Scientist: How does the starting design, an 83-residue minibinder, sit on its target, a bacterial gamma-glutamylcyclotransferase AIG2-like domain-containing protein?

Target: MSSAAFFYGTLMTGFDRRRRAGIEGKLRHRRRGWIRASLYDLGIYPAAIPDPDGCVWGEVYDMDDPAGVLAALDEIEGYREGHPEQSLYTRHLSPVQLETGETLDAWVYFYNAPLGGAQRVASGDYLQHVRAR

Starting design: MMSKELREKLEKIKEEMVEEAKKLFEKYEDFKEPNGKKVKSLEIYLDENGDIVEDPEDDPDYAIKIFLYKDGSIREFEPYMIT

Predicted structure:
């Protein structure tokens, strides 16, 4: 089971939110990378949708206590295992391409609801997108 | 971690959102369709005590989201944290 998690949204460094403090002390060894997905702006948080032609930038961390960290992340993201219809995001193990050229598998939260009129973030980089708007 | 009491409070608020959405849909049939799609999202923000935060810039702790479809069906989600 992978002990790594990939964040592409408001849990990345550079956001002013401190609510991740419950798990931040358990996140180690930050690395930058990207996943095969397309990114959308939902207003105050982003949505990534799997897409073999897309690119979404983010951060990978090793987790101390992976079960505990994933349980906390599941609550943050509104994921309920076995109940995808009630889950705003679902998590999946996905390959991450590190900017160093290495690859690894990490847990990723993908949006699991209608997109509505959400704008595509063509750069795939949510932090850059938020700073430019 | 959300306490049991807070989760129950948020679930009750979600139930109220669903009931109000049904009344609105039935009573005012000229309800606008969002973005050419036959769905509308309703979302509310709440603080750490489960009290409503009207402006999302006021640093809410939680949100509840539902989708309302033109046929009257509703899709609900687990309450989630805004971080």
């Amino acid at each position: 089971m992978s002990s790594a998690a990939f964040f592409y949204g408001t849990l990345m460094t550079g956001f002013d939110r401190r609510r991740r403090a419950g798990i931040e002390g358990k996140l180690r060894h930050r690395r930058r990378g990207w996943i095969r997905a397309s990114l959308y702006d939902l207003g105050i948080y982003p949505a990534a949708i799997p897409d073999p032609d897309g690119c979404v930038w983010g951060e990978v961390y090793d987790m101390d206590d992976p079960a505990g960290v994933l349980a906390a992340l599941d609550e943050i993201e509104g994921y309920r295992e076995g109940h995808p219809e009630q889950s705003l995001y679902t998590r999946h193990l996905s390959p991450v391409q590190l900017e160093t050229g290495e690859t690894l598998d990490a847990w990723v939260y993908f949006y699991n609801a209608p997109l509505g009129g959400a704008q595509r973030v063509a750069s795939g980089d949510y932090l850059q997108h938020v700073r430019a708007r | 971690m959300m306490s049991k009491e807070l989760r129950e409070k948020l679930e009750k608020i979600k139930e109220e959102m669903v009931e109000e959405a049904k009344k609105l849909f039935e009573k005012y049939e000229d309800f606008k369709e969002p973005n050419g799609k036959k769905v509308k999202s309703l979302e509310i923000y709440l603080d750490e005590n489960g009290d409503i935060v009207e402006d999302p810039e006021d640093d809410p702790d939680y949100a509840i989201k539902i989708f309302l479809y033109k046929d009257g069906s509703i899709r609900e989600f687990e309450p989630y944290m805004i971080t």

Colleague: Its C-terminal loop lies across the target. Binder Phe77 and Tyr80 share target Leu88, binder Glu78 pairs with target Arg80, and binder Met81 and Thr83 meet target Ile76. The binder's strands reach target Ile44, Tyr45 and Pro114, while its N-terminus meets target Glu75. These structures, and every gain, loss or tie that follows, are computed rather than measured.

Scientist: Taking that as the parent sequence, what does the binder mutant Met1Arg/Asn35Thr do?

Colleague: It ranks about the same, so the parent sequence stays. Binder residue 1 only grazes target Glu75 either way, so the new positive charge finds no firm partner. Binder residue 35 loses a faint contact with target Gly117.

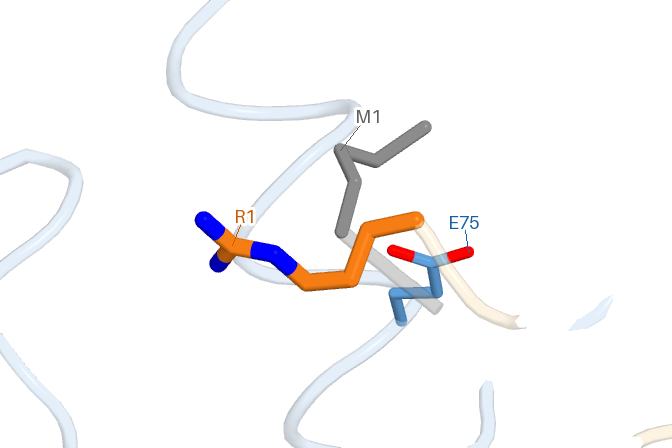
Met1Arg beside target Glu75, with the old side chain gray, the new one orange and the target blue. Dashes in these pictures mark polar contacts in a single prediction; the text goes by what most predictions agree on, which may be fewer bonds.

Scientist: And Met2Glu/Glu78His?

Colleague: That scores far below the parent sequence and is dropped. Binder Met2 hydrogen-bonds through its backbone to target Glu75, and binder Glu78 forms a salt bridge with target Arg80. The mutant cannot be placed reliably, but an acid near another acid and a lost charge pair are both plausible costs.

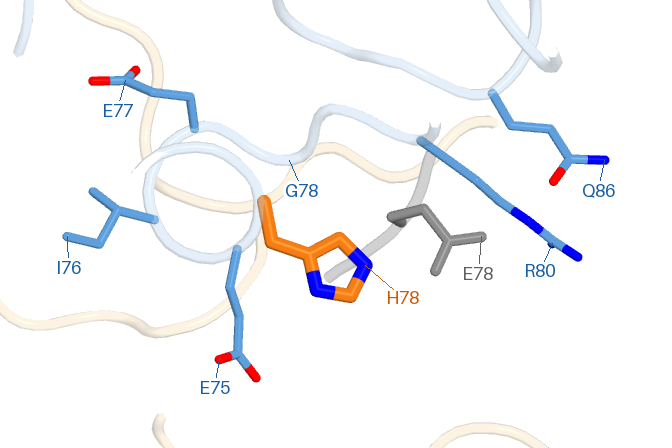
Glu78His overlaid on the parent pose, with target residues including Arg80 and Gln86.

Scientist: What about Glu76Ser/Phe77Lys?

Colleague: It ranks worse. Binder Glu76 only brushes the target, whereas Phe77 rests against target Gln86, Ser87, Leu88 and Ala113. The mutant's position is uncertain, though a charged lysine probably suits that partly hydrophobic surface less than a ring does.

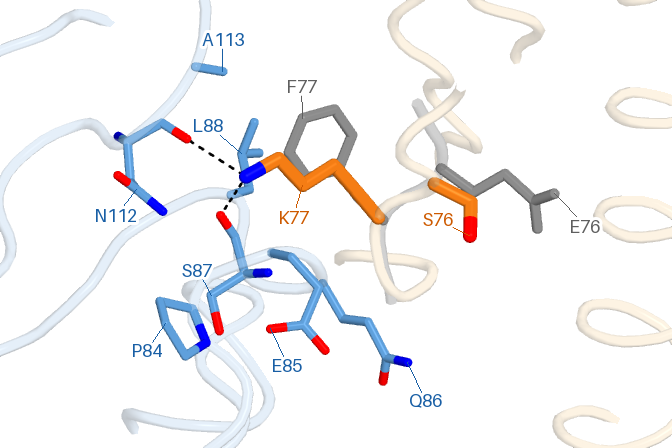
Phe77Lys and Glu76Ser with target Pro84 through Leu88, Asn112 and Ala113.

Scientist: How does Pro34Glu/Tyr80Phe fare?

Colleague: It ranks far better and becomes the parent sequence. Binder Pro34 has no lasting contact, but Glu34 lies against target Pro114 and Leu115 and hydrogen-bonds to the backbone of Leu115 and Gly116, as suits a carboxylate near backbone amides. Binder Phe80 gives up a hydrogen bond to target Tyr45 while still packing against it and Leu88. Binder Glu43 also settles against target Tyr45, and binder Asp59 pairs with target Arg20. Either substitution could supply the gain.

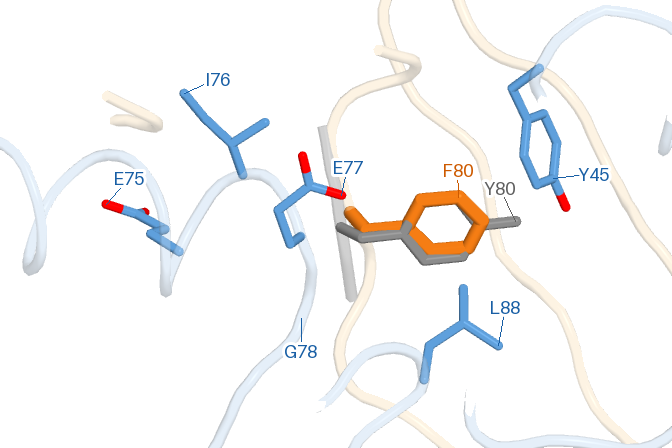
Tyr80Phe among target residues including Tyr45 and Leu88.

Scientist: What happens with Glu34Arg/Phe77Leu?

Colleague: It is expected to hurt greatly. Binder Arg34 loses the glutamate's hold on the target loop, and the smaller Leu77 keeps target Gln86 and Leu88 but misses Ser87. Binder Asp59 also trades target Arg17 and Arg20 for Arg18, ending up near the like charge of target Asp16.

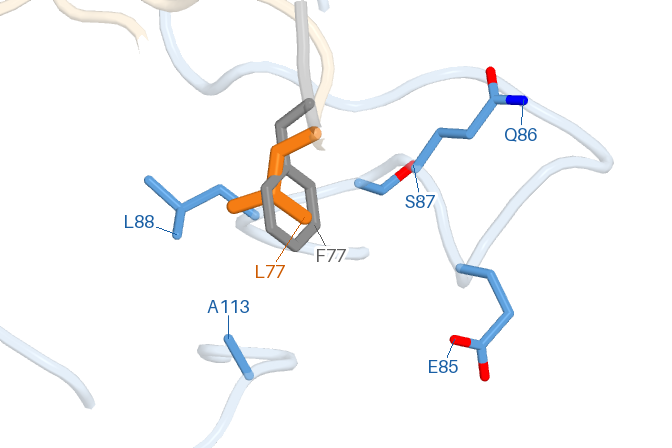
Phe77Leu with target Glu85 through Leu88 and Ala113.

Scientist: And Ala21Phe/Glu34Pro?

Colleague: This mutant ranks far worse. Binder residue 21 has no stable target contact in either form, and restoring proline removes the hydrogen bonds to target Leu115 and Gly116. That suggests Glu34 matters, although a bulky Phe21 might also disturb the binder's fold.

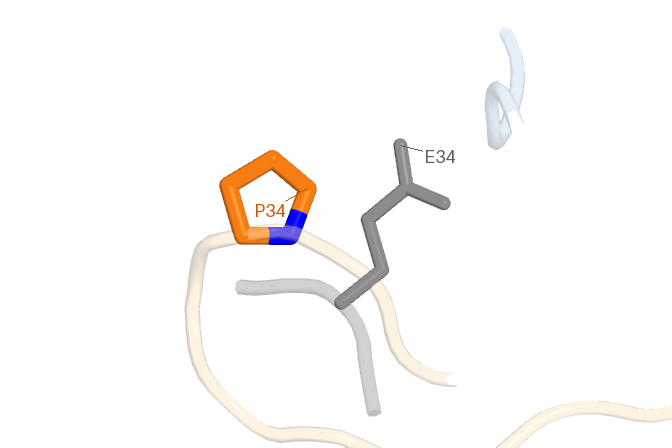
Glu34Pro, with the old binder overlaid on the new pose and no target residue near enough to draw.

Scientist: What does Glu34Ala/Met81Phe do?

Colleague: The pair is predicted to be harmless, with no clear gain, so neither substitution is kept. Binder Ala34 only skims target Pro114. Binder Met81 touches target Ala21 and Ile76, while Phe81 keeps Ile76 and reaches Arg17 and Arg20, whose long side chains can lie against a ring. A gain there may offset a loss at 34.

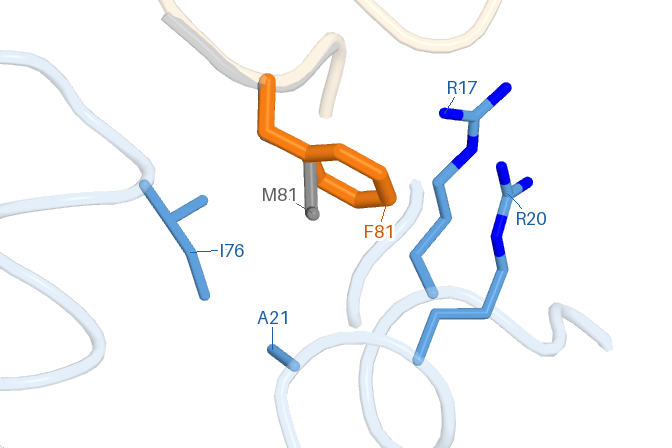
Met81Phe with target Arg17, Arg20, Ala21 and Ile76.

Scientist: How about Phe80Tyr/Thr83Gln?

Colleague: It scores far below the parent sequence. Binder Tyr80 regains its hydrogen bond to target Tyr45, but that residue loses its bond to binder Lys65 and its packing with binder Glu43. Binder Gln83 reaches target Tyr89 while giving up threonine's packing against target Leu11, Ile76 and Glu77. The added hydrogen bonds apparently fail to repay these losses.

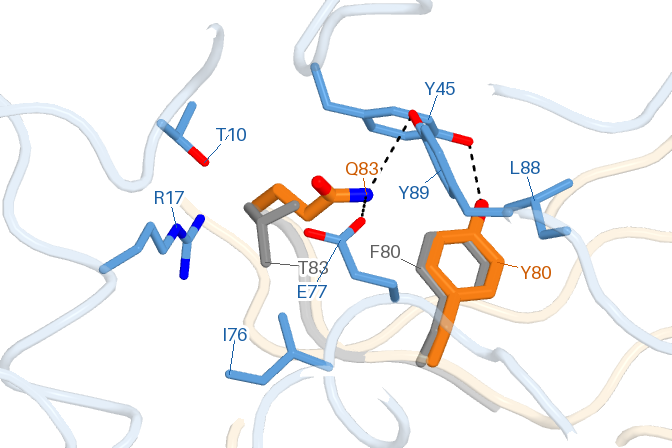
Thr83Gln and Phe80Tyr with target residues including Thr10, Tyr45, Glu77 and Tyr89.

Scientist: And Lys65Phe/Phe77Leu?

Colleague: That is predicted to be very harmful. Binder Lys65 hydrogen-bonds to target Tyr45 and Tyr111, which a phenylalanine side chain cannot do, and leucine offers less surface than Phe77 to target Gln86 through Leu88. With no dependable placement for the mutant, this reasoning rests on the parent's contacts.

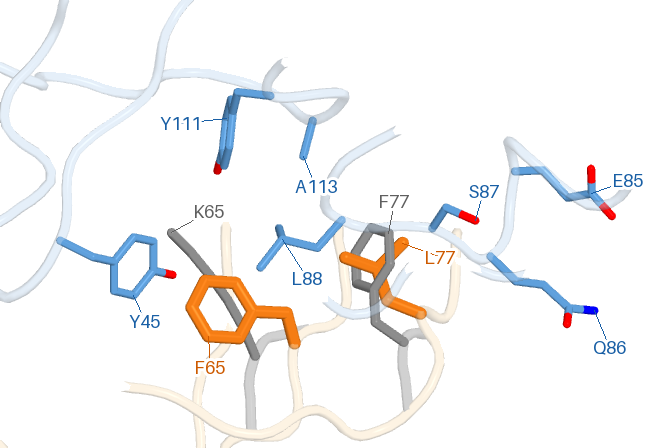
Phe77Leu and Lys65Phe with target residues including Tyr45, Leu88 and Tyr111.

Scientist: What comes of Met1Leu/Met81Phe?

Colleague: It ranks better, and both substitutions join the parent sequence. Binder residue 1 shifts its packing from target Ala72 and Glu75 to Ala21 and Ile76, with a backbone hydrogen bond to Glu75. Binder Phe81 covers target Arg17 and Arg20 as well as Ala21 and Ile76. This fits the ring being useful when Glu34 is retained, but Leu1 may contribute too.

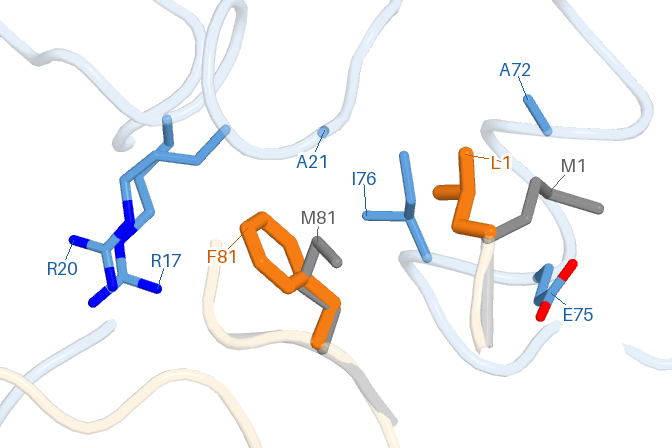
Met81Phe and Met1Leu with target Arg17, Arg20, Ala21, Ala72, Glu75 and Ile76.

Scientist: What about Glu43Leu/Phe80Asp?

Colleague: It ranks far worse. Binder Glu43 hydrogen-bonds to target Tyr45, and binder Phe80 sits against that tyrosine and target Leu88. The mutant has no trustworthy pose, but it presumably suffers from losing a polar partner and putting a charge on a hydrophobic patch.

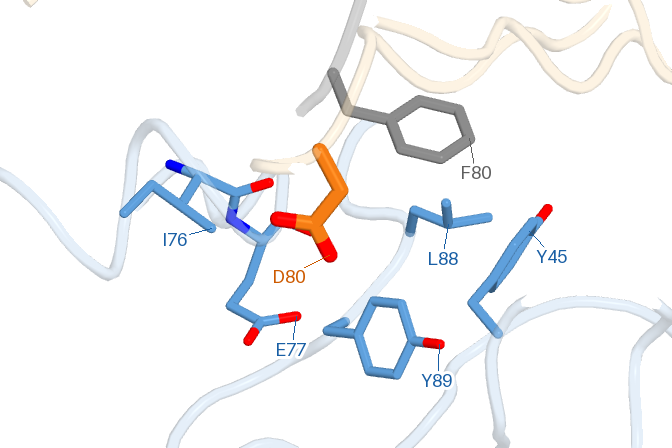
Phe80Asp overlaid on the parent pose, with target residues including Tyr45 and Leu88.

Scientist: And Glu34Phe/Tyr45Val, which changes the binder's own Tyr45?

Colleague: It is expected to hurt. Binder Phe34 still touches target Pro114 but lacks the glutamate's hydrogen bonds. The short Val45 hardly reaches target Ile44, where the tyrosine rests, and binder Pro56 and Pro60 lose that contact too. Both sites may bear some of the cost.

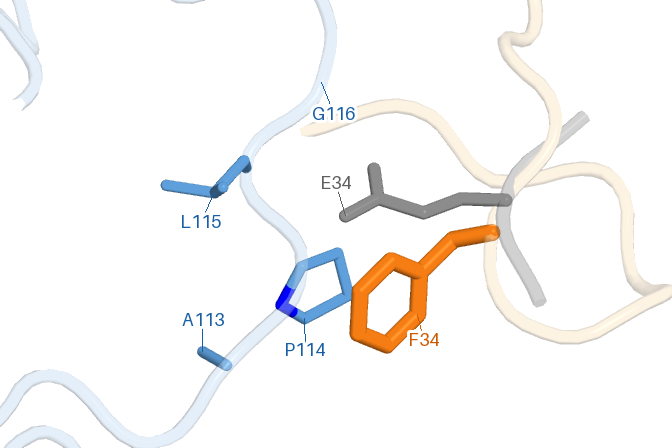
Glu34Phe beside target Ala113 through Gly116.

Scientist: How does Glu34Leu/Phe67Ile compare?

Colleague: It scores below the parent sequence. Binder Leu34 has no persistent contact, and Ile67 keeps target Pro114 but loses Ala113. Hydrophobic bulk seems a poor replacement for glutamate at 34, though the second substitution again clouds the comparison.

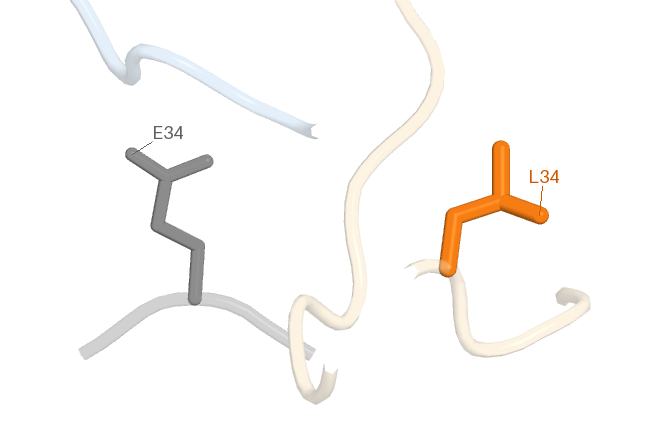
Glu34Leu, with the old binder superimposed on the new pose and no target residue within drawing range.

Scientist: What does Glu34Ala/Phe80Tyr give?

Colleague: This mutant is predicted to be strongly harmful. Binder Ala34 loses the bonds to the target loop, and as Tyr80 bonds to target Tyr45, binder Glu43 again stops packing there. Since Ala34 also appears in a neutral mutant, the hydroxyl is a suspect, but Phe81 may have masked the alanine's cost in that case.

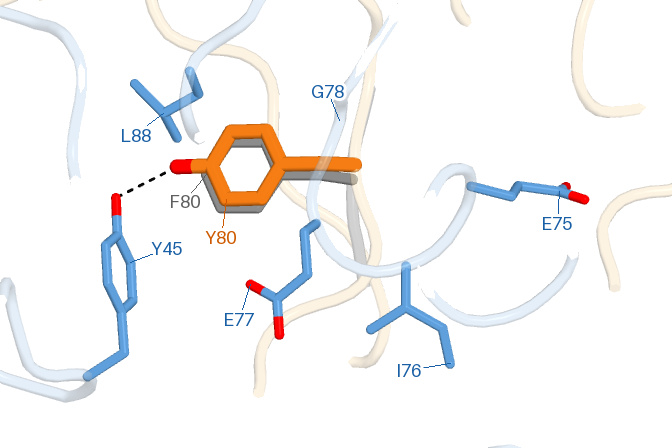
Phe80Tyr with target Tyr45, Glu75 through Gly78, and Leu88.

Scientist: And Asp61Gly/Lys65Phe?

Colleague: It ranks far worse. Binder Gly61 loses the salt bridge to target Arg20, as does binder Asp59. Binder Phe65 lies against target Tyr45 and Leu88, but the lysine's hydrogen bonds disappear, along with binder Glu43's contacts with that tyrosine. The new packing seems unable to replace this polar network.

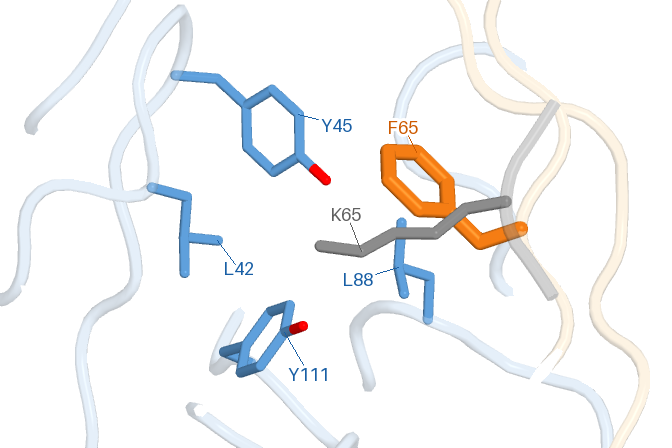
Lys65Phe with target Leu42, Tyr45, Leu88 and Tyr111.

Scientist: What about Val39Ile/Glu78Pro?

Colleague: It is expected to help, and both substitutions are kept. Binder Ile39 meets target Pro114 as valine does, with slightly more bulk. Binder Pro78 packs against target Arg80 in place of the salt bridge. These contacts do not clearly explain the gain, though proline may stiffen the loop in a suitable shape.

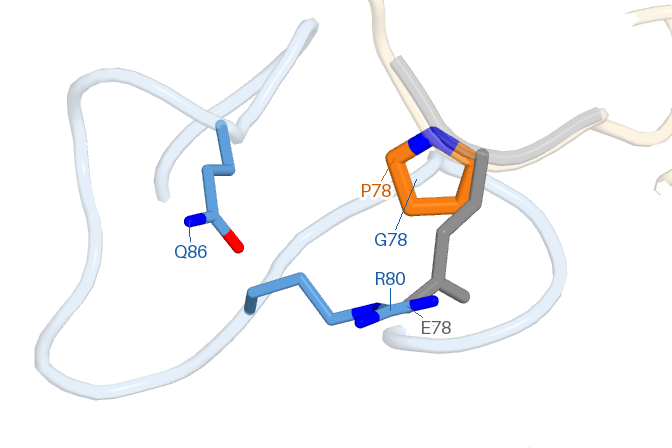
Glu78Pro with target Gly78, Arg80 and Gln86.

Scientist: Which design ranks best overall?

Colleague: The one carrying Met1Leu/Pro34Glu/Val39Ile/Glu78Pro/Tyr80Phe/Met81Phe. It scores far above the start, and its interface is predicted with confidence.

Its sequence: LMSKELREKLEKIKEEMVEEAKKLFEKYEDFKEENGKKIKSLEIYLDENGDIVEDPEDDPDYAIKIFLYKDGSIREFPPFFIT

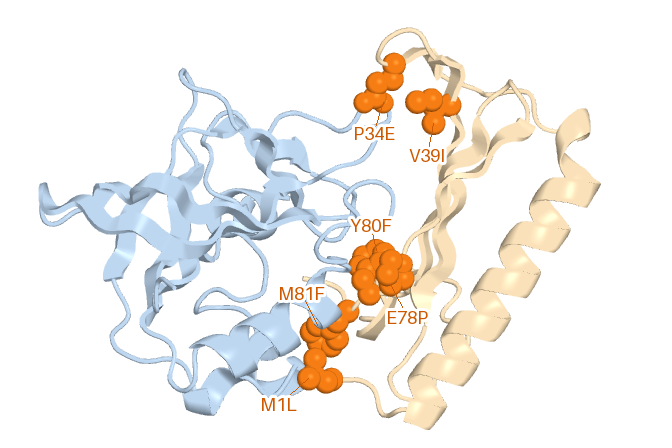
The whole final complex, with the target pale blue, the binder pale orange and side chains that differ from the start as orange spheres.

Scientist: So what does this target want from a binder?

Colleague: The predictions favor a largely hydrophobic C-terminal loop on the binder: Phe77 against target Gln86 through Leu88, Phe80 against target Tyr45 and Leu88, and Phe81 against target Arg17, Arg20, Ala21 and Ile76, with proline at 78 and a compact threonine at 83. Binder Ile39 and Phe67 cover target Pro114, binder Tyr45 covers target Ile44, and binder Leu1 rests by target Ala72 and Glu75.

Around that packing, they favor specific polar partners: binder Glu34 for the backbone of target Leu115 and Gly116, binder Glu43 and Lys65 for target Tyr45, and binder Asp59 and Asp61 for target Arg20. They disfavor mutants with a hydroxyl or charge at binder position 80, leucine or lysine at 77, glutamine at 83, or smaller side chains at 45 and 67, and most that remove those polar partners. Because the substitutions all come in pairs, each single-position preference remains an inference.